A tyrosine sits beside a phenylalanine at the end of a helix in NADH-quinone oxidoreductase subunit 2, the target of this 74-residue minibinder. All structures here are models, and every effect on binding is a prediction from scoring them, not a measurement.

Target sequence: MAAEAPPRPPQRIALLTEPLREKIRSLFPRYPSKRAVTLPALHLVHEHLRCVPLQAMTEIAELLEIAPAEVHDTMSFYGFFPQAPIGDVRVWVCRSLSCMLRGGDELLGHACERLGIHPGETTPDGKLTVEFAECLGICDHAPAALADDGRVYGPLDEAGVDAMLDELKKGRRDEPPRA

Starting binder: GPDSLSPAMVREFRRLFYEVLEKYGPGRKLALDAFIFRFAEKNGLKRFSVRWYLLPNKAQEIHKEFVARKRREQ

Predicted structure:
Amino acid sequence: MAAEAPPRPPQRIALLTEPLREKIRSLFPRYPSKRAVTLPALHLVHEHLRCVPLQAMTEIAELLEIAPAEVHDTMSFYGFFPQAPIGDVRVWVCRSLSCMLRGGDELLGHACERLGIHPGETTPDGKLTVEFAECLGICDHAPAALADDGRVYGPLDEAGVDAMLDELKKGRRDEPPRA
Amino acid sequence: GPDSLSPAMVREFRRLFYEVLEKYGPGRKLALDAFIFRFAEKNGLKRFSVRWYLLPNKAQEIHKEFVARKRREQ
Repeated sequence: MAAEAPPRPPQRIALLTEPLREKIRSLFPRYPSKRAVTLPALHLVHEHLRCVPLQAMTEIAELLEIAPAEVHDTMSFYGFFPQAPIGDVRVWVCRSLSCMLRGGDELLGHACERLGIHPGETTPDGKLTVEFAECLGICDHAPAALADDGRVYGPLDEAGVDAMLDELKKGRRDEPPRA
Repeated sequence: GPDSLSPAMVREFRRLFYEVLEKYGPGRKLALDAFIFRFAEKNGLKRFSVRWYLLPNKAQEIHKEFVARKRREQ
């Protein structure tokens, strides 16, 4: 359909603030190319916006002088980067066969009951989003969970889940911004 | 840079990551993510740039090589 319009021209405020852009630029000397800064840039934008929407990907691409498709490919390769807002921390509870045989579904149910949510939902205070994953590749730590800030938990029991949830509710692990 | 990871660490990460790709396949993104995080924790790699930037960049490079190799084997 030739009559269907392409995406509208952008007429909106930049999502990447000038301080954030300066922070990204400050990484350029530490990497072999601007393209190599794609992952650090995605992490910095995610920390600032709590998601990486399409506009942010386009702005990163412009700053790094690469194609937007390259930013999208890197972003979509990892599970770290939501395109839309989620809770402060997202945790995936493993539902692989190995984890299910060791009570993983019961642990997911326990977590959701304690938080008053269903899988995939965010707690009312906005602190946690709890999801399941088919396979986290950590069967030797089953039953296991992965947080989107890199924390790995396992083997879990109910007390371990309670401790995990309490820890995650405190916010993201204080590691990323020092670079 | 040469301060990023030791050559021995890169060789070990590469070896183990290839094993993960063979076992779970290149499309199991959260399994790959979990491996990256576990490797960092096990080896005491707590600096943000190593954990969040350098290891994932290496993983992406290795993944691309793996996929290219598998296409040639098809």

Each step alters the template, the best design so far, and is compared with it. Changed residues always belong to the binder.

## Step 1: Positions 28 and 33

Problem. R28 grazes target C135, while D33 lies against target Y78 and F80 and hydrogen-bonds to the G79 backbone. What does R28→N + D33→Q do?

Solution. The design is predicted to bind more tightly and becomes the template. N28 still grazes C135. Q33 keeps the ring contacts and bonds to the target F77 backbone instead. A neutral amide may suit these aromatic surroundings better than an acid, though neither change is tested alone.

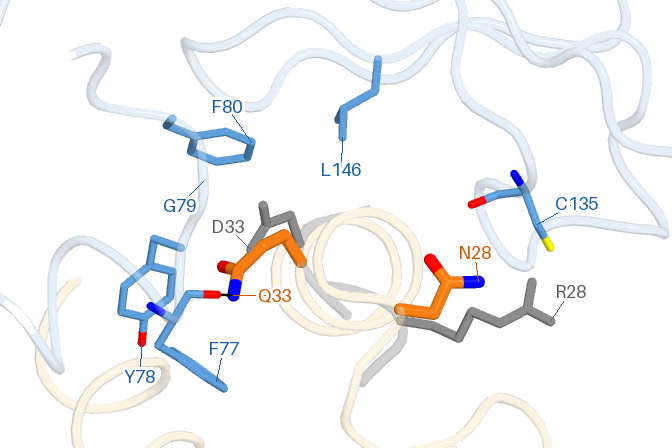
D33→Q and R28→N near target F77, Y78, F80 and C135, with old side chains gray, new ones orange and target residues blue. Dashes in these pictures mark polar contacts in a single prediction; only those that persist from model to model count as bonds in the text.

## Step 2: Positions 7, 47 and 56

Problem. P7 has no steady contact. R47 pairs with target D174 but lies near positive R173, and P56 touches target L39 and Y78. How does P7→E + R47→P + P56→M fare?

Solution. It outperforms the template in silico and replaces it. E7 and P47 make no steady contact, and M56 packs against L39. Relief of repulsion from R173 may outweigh the lost salt bridge.

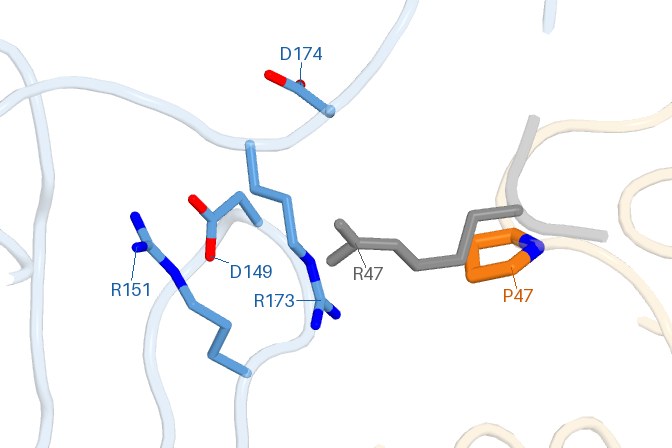
R47→P near target R173 and D174.

## Step 3: Positions 28 and 53

Problem. N28 now bonds to the target C135 backbone. Y53 rests on target Y31, L39, P40 and P177 and hydrogen-bonds to H43. What follows from N28→D + Y53→K?

Solution. The variant is far inferior by the score and is dropped. The model cannot place it with confidence, so there are no reliable contacts to read. Putting a charge in the largely nonpolar site of Y53 is one plausible cause.

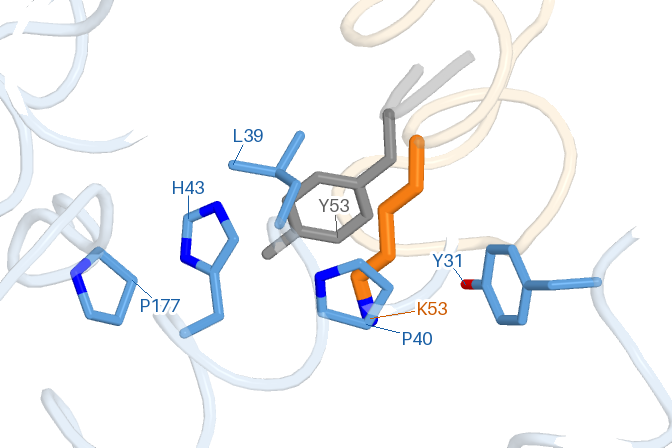
Y53→K with target Y31, L39, P40, H43 and P177.

## Step 4: Positions 41, 63 and 73

Problem. H63 leans on target F77, while E41 and E73 have no steady partners. What is expected of E41→R + H63→R + E73→Q?

Solution. Binding is predicted to be weaker, so the template stays. R63 still touches F77, and R41 and Q73 find no partner. Binder W52 and A59 lose target Y78 and F77, respectively, but the contacts single out no culprit.

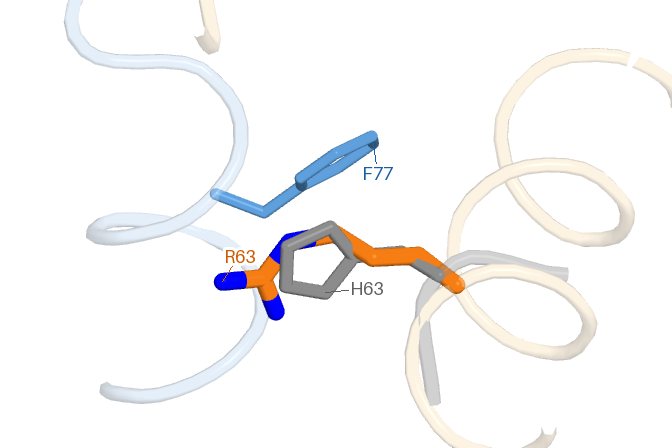
H63→R beside target F77.

## Step 5: Positions 30, 33 and 53

Problem. L30 meets target F80, W92 and L136. Q33 bonds to the target F77 backbone, and Y53 to target H43. Where does L30→P + Q33→M + Y53→F rank?

Solution. It scores about level with the template, which is retained. P30 touches target A133 instead, M33 packs on Y78 and F80, and F53 contacts Y31, L39, P40 and H43. Both hydrogen bonds go, suggesting that packing can suffice at these positions.

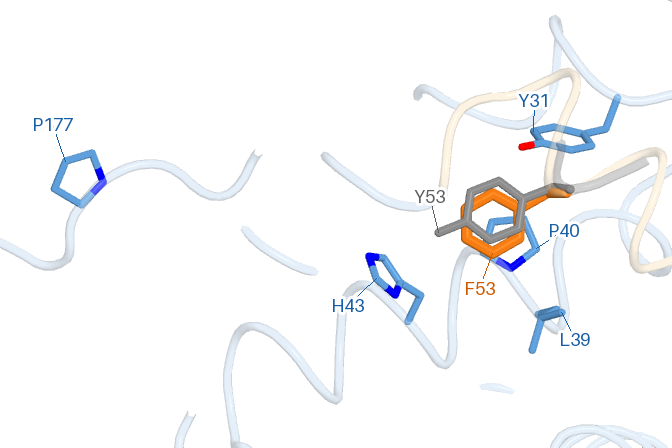
Y53→F among target Y31, L39, P40 and H43.

## Step 6: Positions 24, 38 and 54

Problem. Y24 covers target C135 and G137, R38 touches target I138 and pairs with D140, and L54 meets target P32. What comes of Y24→F + R38→S + L54→A?

Solution. The combination underperforms in silico and is discarded. F24 preserves the packing, but S38 only brushes I138 and A54 loses contact. The two shortened side chains are the likelier cause.

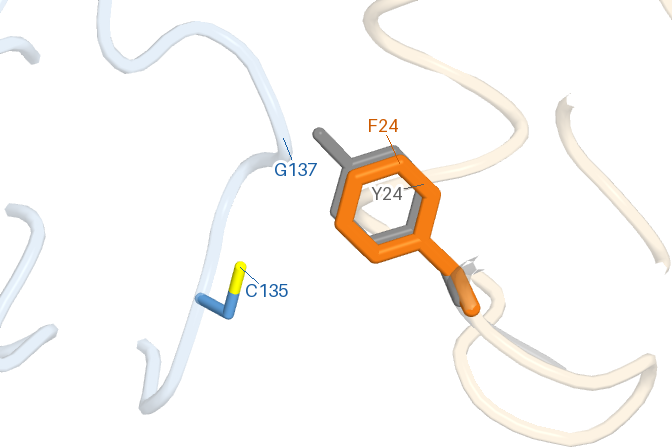
Y24→F beside target C135 and G137.

## Step 7: Positions 53, 57 and 59

Problem. Y53 sits by target L39, P40 and H43, N57 bonds to the target A36 backbone, and A59 touches target F77. How does Y53→L + N57→M + A59→M compare?

Solution. It is predicted to bind far more weakly and is set aside. L53 keeps target Y31, L39 and P40 but loses H43 and P177. M57 touches A36 without the bond, and M59 meets target Y78. Leucine may be a poor stand-in for a ring, though either methionine could contribute.

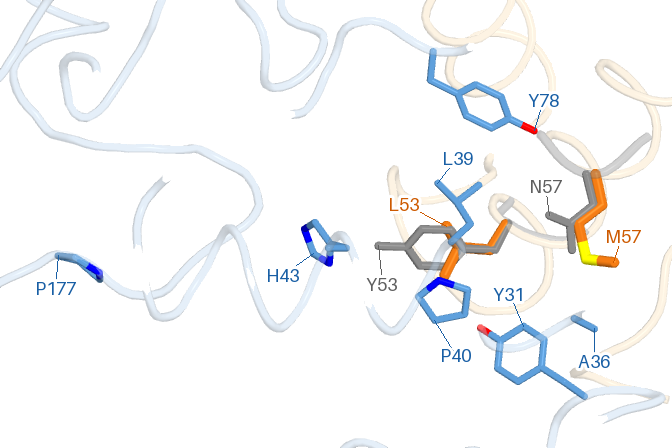
Y53→L and N57→M near target Y31, A36, L39, P40 and H43.

## Step 8: Positions 37, 46 and 53

Problem. F37 spans target Y78, F80, L146 and G150. K46 pairs with target E175, and Y53 bonds to target H43. What happens with F37→S + K46→R + Y53→F?

Solution. Predicted binding is about the same, and the template stands. S37 touches only G150, R46 loses the salt bridge, and F53 again packs against H43. New hydrogen bonds from binder Y24 and K29 to target G137 and S76 may offset the losses.

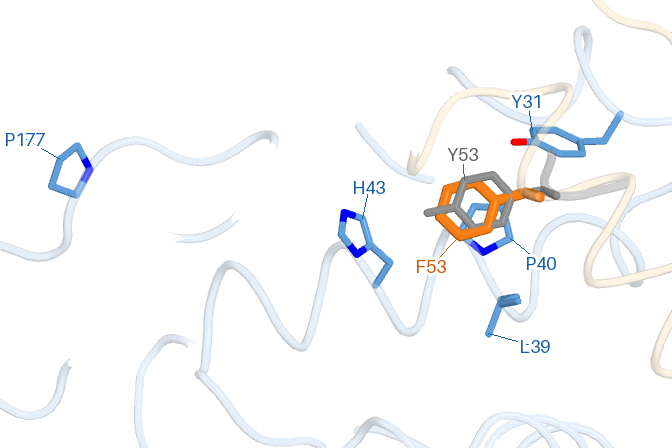
Y53→F with target Y31, L39, P40 and H43.

## Step 9: Position 30

Problem. L30 nestles against target F80, W92 and L136. What does L30→D do alone?

Solution. The result is inferior by the score and is not kept. D30 has no steady contact and the binder shifts, pulling its Y24 and A31 off the target's C135–G137 loop. This nonpolar patch probably cannot repay the cost of stripping water from a carboxylate.

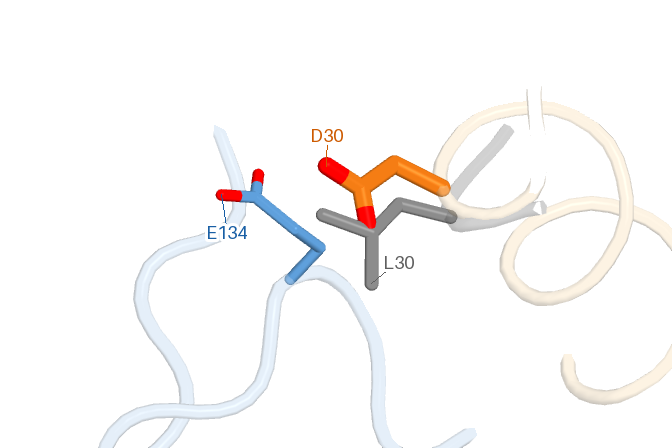
L30→D near target E134, with the old binder overlaid on the new pose.

## Step 10: Positions 31 and 38

Problem. A31 touches target L136, and R38 contacts target I138 and D140. What is the effect of A31→S + R38→D?

Solution. Weaker binding is predicted, leaving the template in place. S31 bonds to the backbone of target C135 and G137, and D38 to target H141. These bonds apparently fail to make up for the lost packing and the D140 salt bridge.

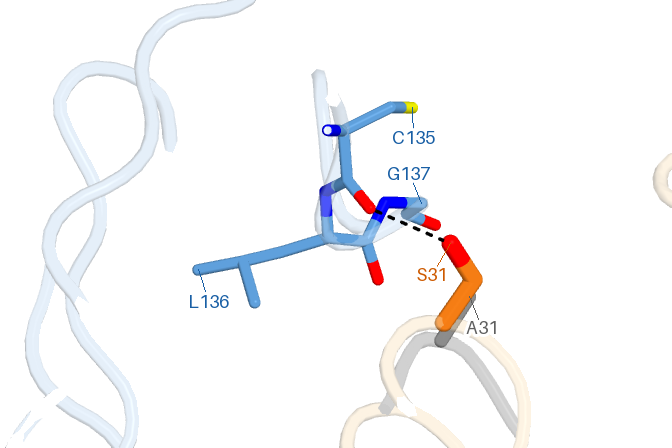
A31→S beside target C135, L136 and G137.

## Step 11: Positions 31 and 60

Problem. A31 rests on target L136, while Q60 lies against target T74 and F77 and hydrogen-bonds to T74. How does A31→S + Q60→N perform?

Solution. It underperforms in silico and is dropped. S31 keeps L136 and bonds to the target C135 backbone. N60 retains F77 but loses T74, probably because it is one methylene shorter. Serine at 31, present in both this step and the previous one, may share the blame.

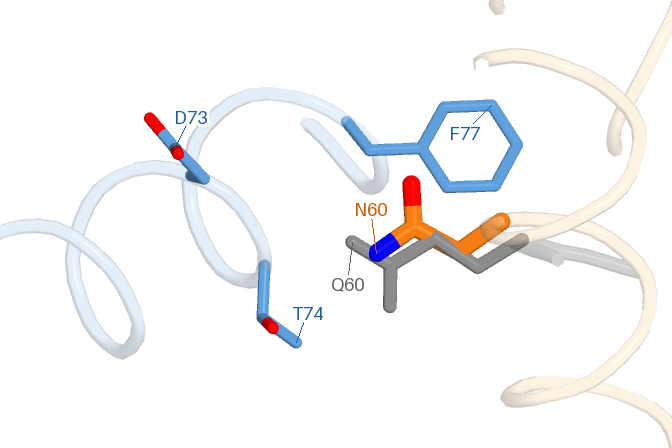
Q60→N near target D73, T74 and F77.

## Step 12: Position 3

Problem. D3, in the binder's opening loop, forms a salt bridge with target R30. What does D3→G bring?

Solution. This single change is superior by the score and is carried forward. G3 makes a backbone-to-backbone hydrogen bond with R30, and binder F37 gains target D149. Glycine's flexibility may let the chain approach closely, trading an exposed ion pair for a better fit.

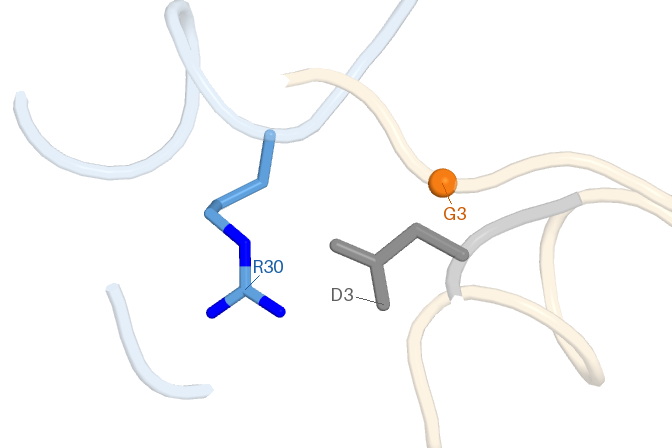
D3→G beside target R30.

## Step 13: Positions 29, 41 and 52

Problem. K29 hydrogen-bonds to target S76, E41 has no steady partner, and W52 touches target Y78. What results from K29→L + E41→R + W52→F?

Solution. The design is predicted to bind more tightly and takes over as template. L29 packs on target F77, R41 bonds to the target G150 backbone, and F52 loses contact. Either new interaction could help, though R41 found no partner in step 4, so its value may depend on context.

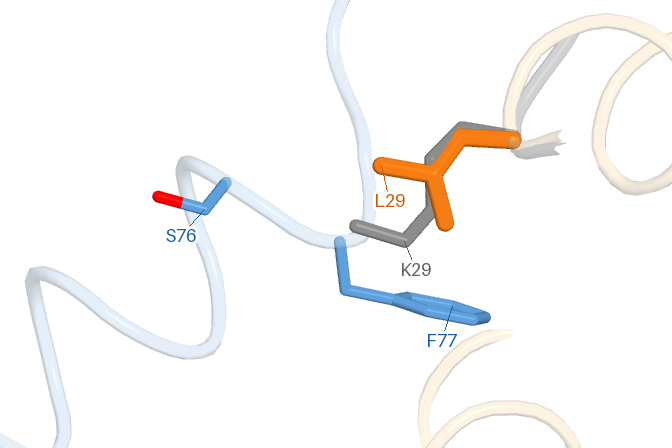
K29→L near target S76 and F77.

## Step 14: Positions 30, 38 and 53

Problem. L30 now meets target W92, L136 and L146. R38 skims target G137, I138 and H141, and Y53 still bonds to target H43. Where does L30→I + R38→S + Y53→T land?

Solution. It underperforms by a wide margin in silico and is discarded. I30 only grazes target A133 and E134, S38 has no steady contact, and T53 loses target H43 and P177. As in steps 3 and 7, losing the ring at 53 accompanies a large drop, though never as the only change.

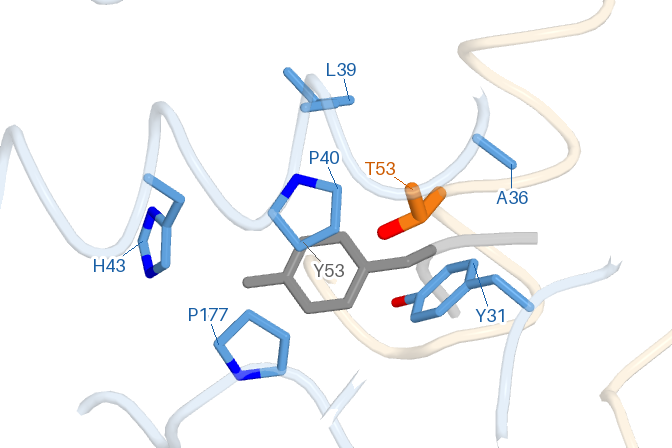
Y53→T among target Y31, L39, P40, H43 and P177.

## Step 15: Positions 31, 41 and 50

Problem. A31 touches target L136, R41 bonds to the target G150 backbone, and V50 lies on target R30 and Y31. What does A31→K + R41→V + V50→L do?

Solution. The variant is inferior by the score, so the template holds. K31 spreads over target C135, L136 and G137, while binder Y24 loses C135. V41 has no partner, and L50 keeps the old contacts. Crowding at 31 or the missing G150 bond could be responsible.

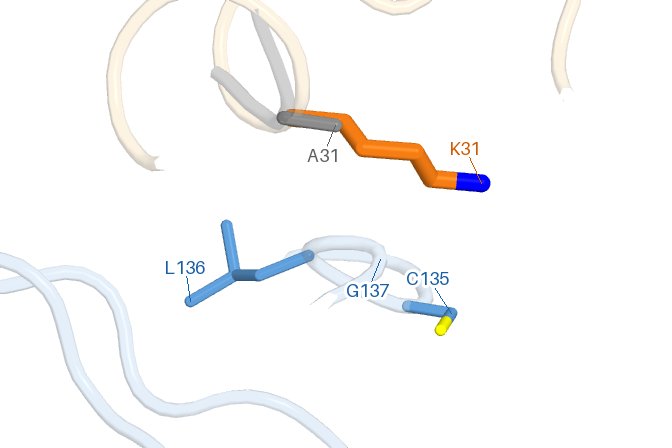
A31→K against target C135, L136 and G137.

## Step 16: Position 33

Problem. Q33 lies against target Y78 and F80 and bonds to the F77 backbone. How does Q33→F fare among these rings?

Solution. Much weaker binding is predicted, and the change is not kept. F33 touches all three rings, but binder F37 loses target Y78, and binder Y53 loses target Y31 and P177. Since methionine was tolerated in step 5 without the hydrogen bond, rigid bulk seems the likelier problem.

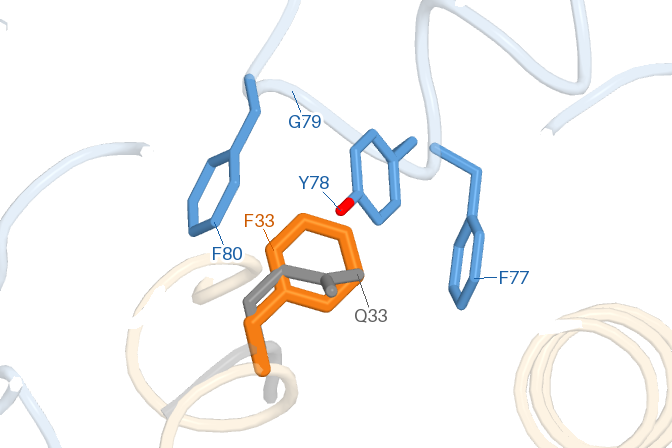
Q33→F among target F77, Y78, G79 and F80.

## Step 17: Positions 37 and 48

Problem. F37 contacts target Y78, F80 and G150, and F48 contacts target H43, D174 and E175. What follows from F37→N + F48→Q?

Solution. The pair is far inferior by the score and is dropped. N37 only brushes target L146 and G150, and Q48 loses E175. Binder Q33, R41 and K46 also lose their polar bonds. Serine at 37 was tolerated in step 8, so the cause may be the change at 48 or losing both rings together.

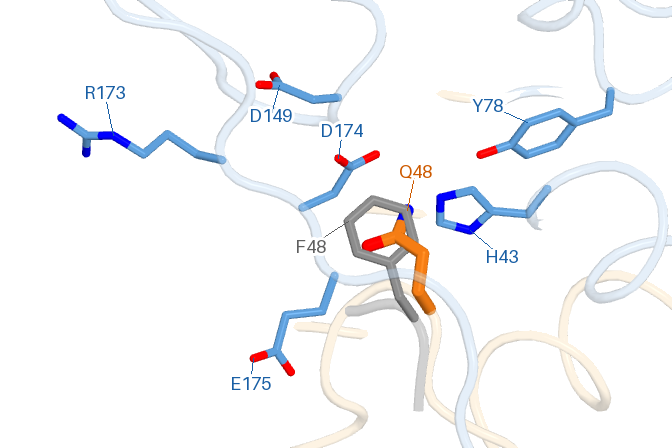
F48→Q near target H43, D174 and E175.

## What the target favors

The best design comes from step 13 and carries the changes of steps 1, 2, 12 and 13. It is predicted to bind far more tightly than the start, with a confidently modelled interface.

Final binder: GPGSLSEAMVREFRRLFYEVLEKYGPGNLLALQAFIFRFARKNGLKPFSVRFYLLMNKAQEIHKEFVARKRREQ

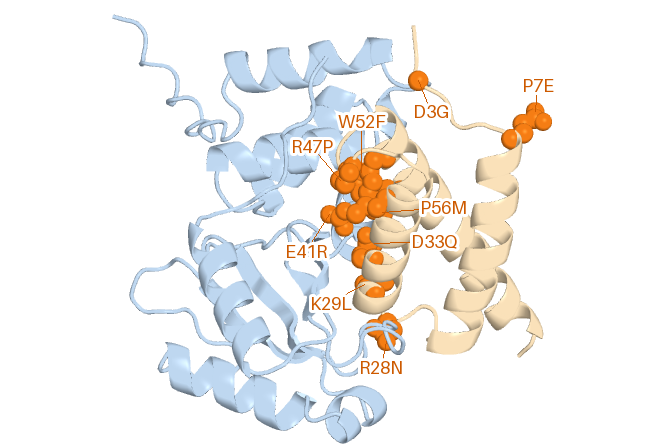
The final complex, with the target pale blue, the binder pale orange and side chains that differ from the start as orange spheres.

The predictions favor an aromatic ring, tyrosine or phenylalanine, at binder position 53, against target Y31, L39, P40 and H43. At target F77, Y78 and F80, they favor a slender, neutral side chain at binder 33, preferably glutamine, with L29 and M56 packing nearby. Binder L30 suits the nonpolar patch at target W92 and L136, and glycine at binder 3 suits the target R30 backbone.

Evidence from combined changes also favors keeping binder A31 small and nonpolar, Q60 long enough to reach target T74, R41 near the target G150 backbone, and the ring of F48 by target H43. The clearest things to avoid are an acid at 30 and phenylalanine at 33. The predictions also argue against a nonaromatic residue at 53 and against making both 37 and 48 polar.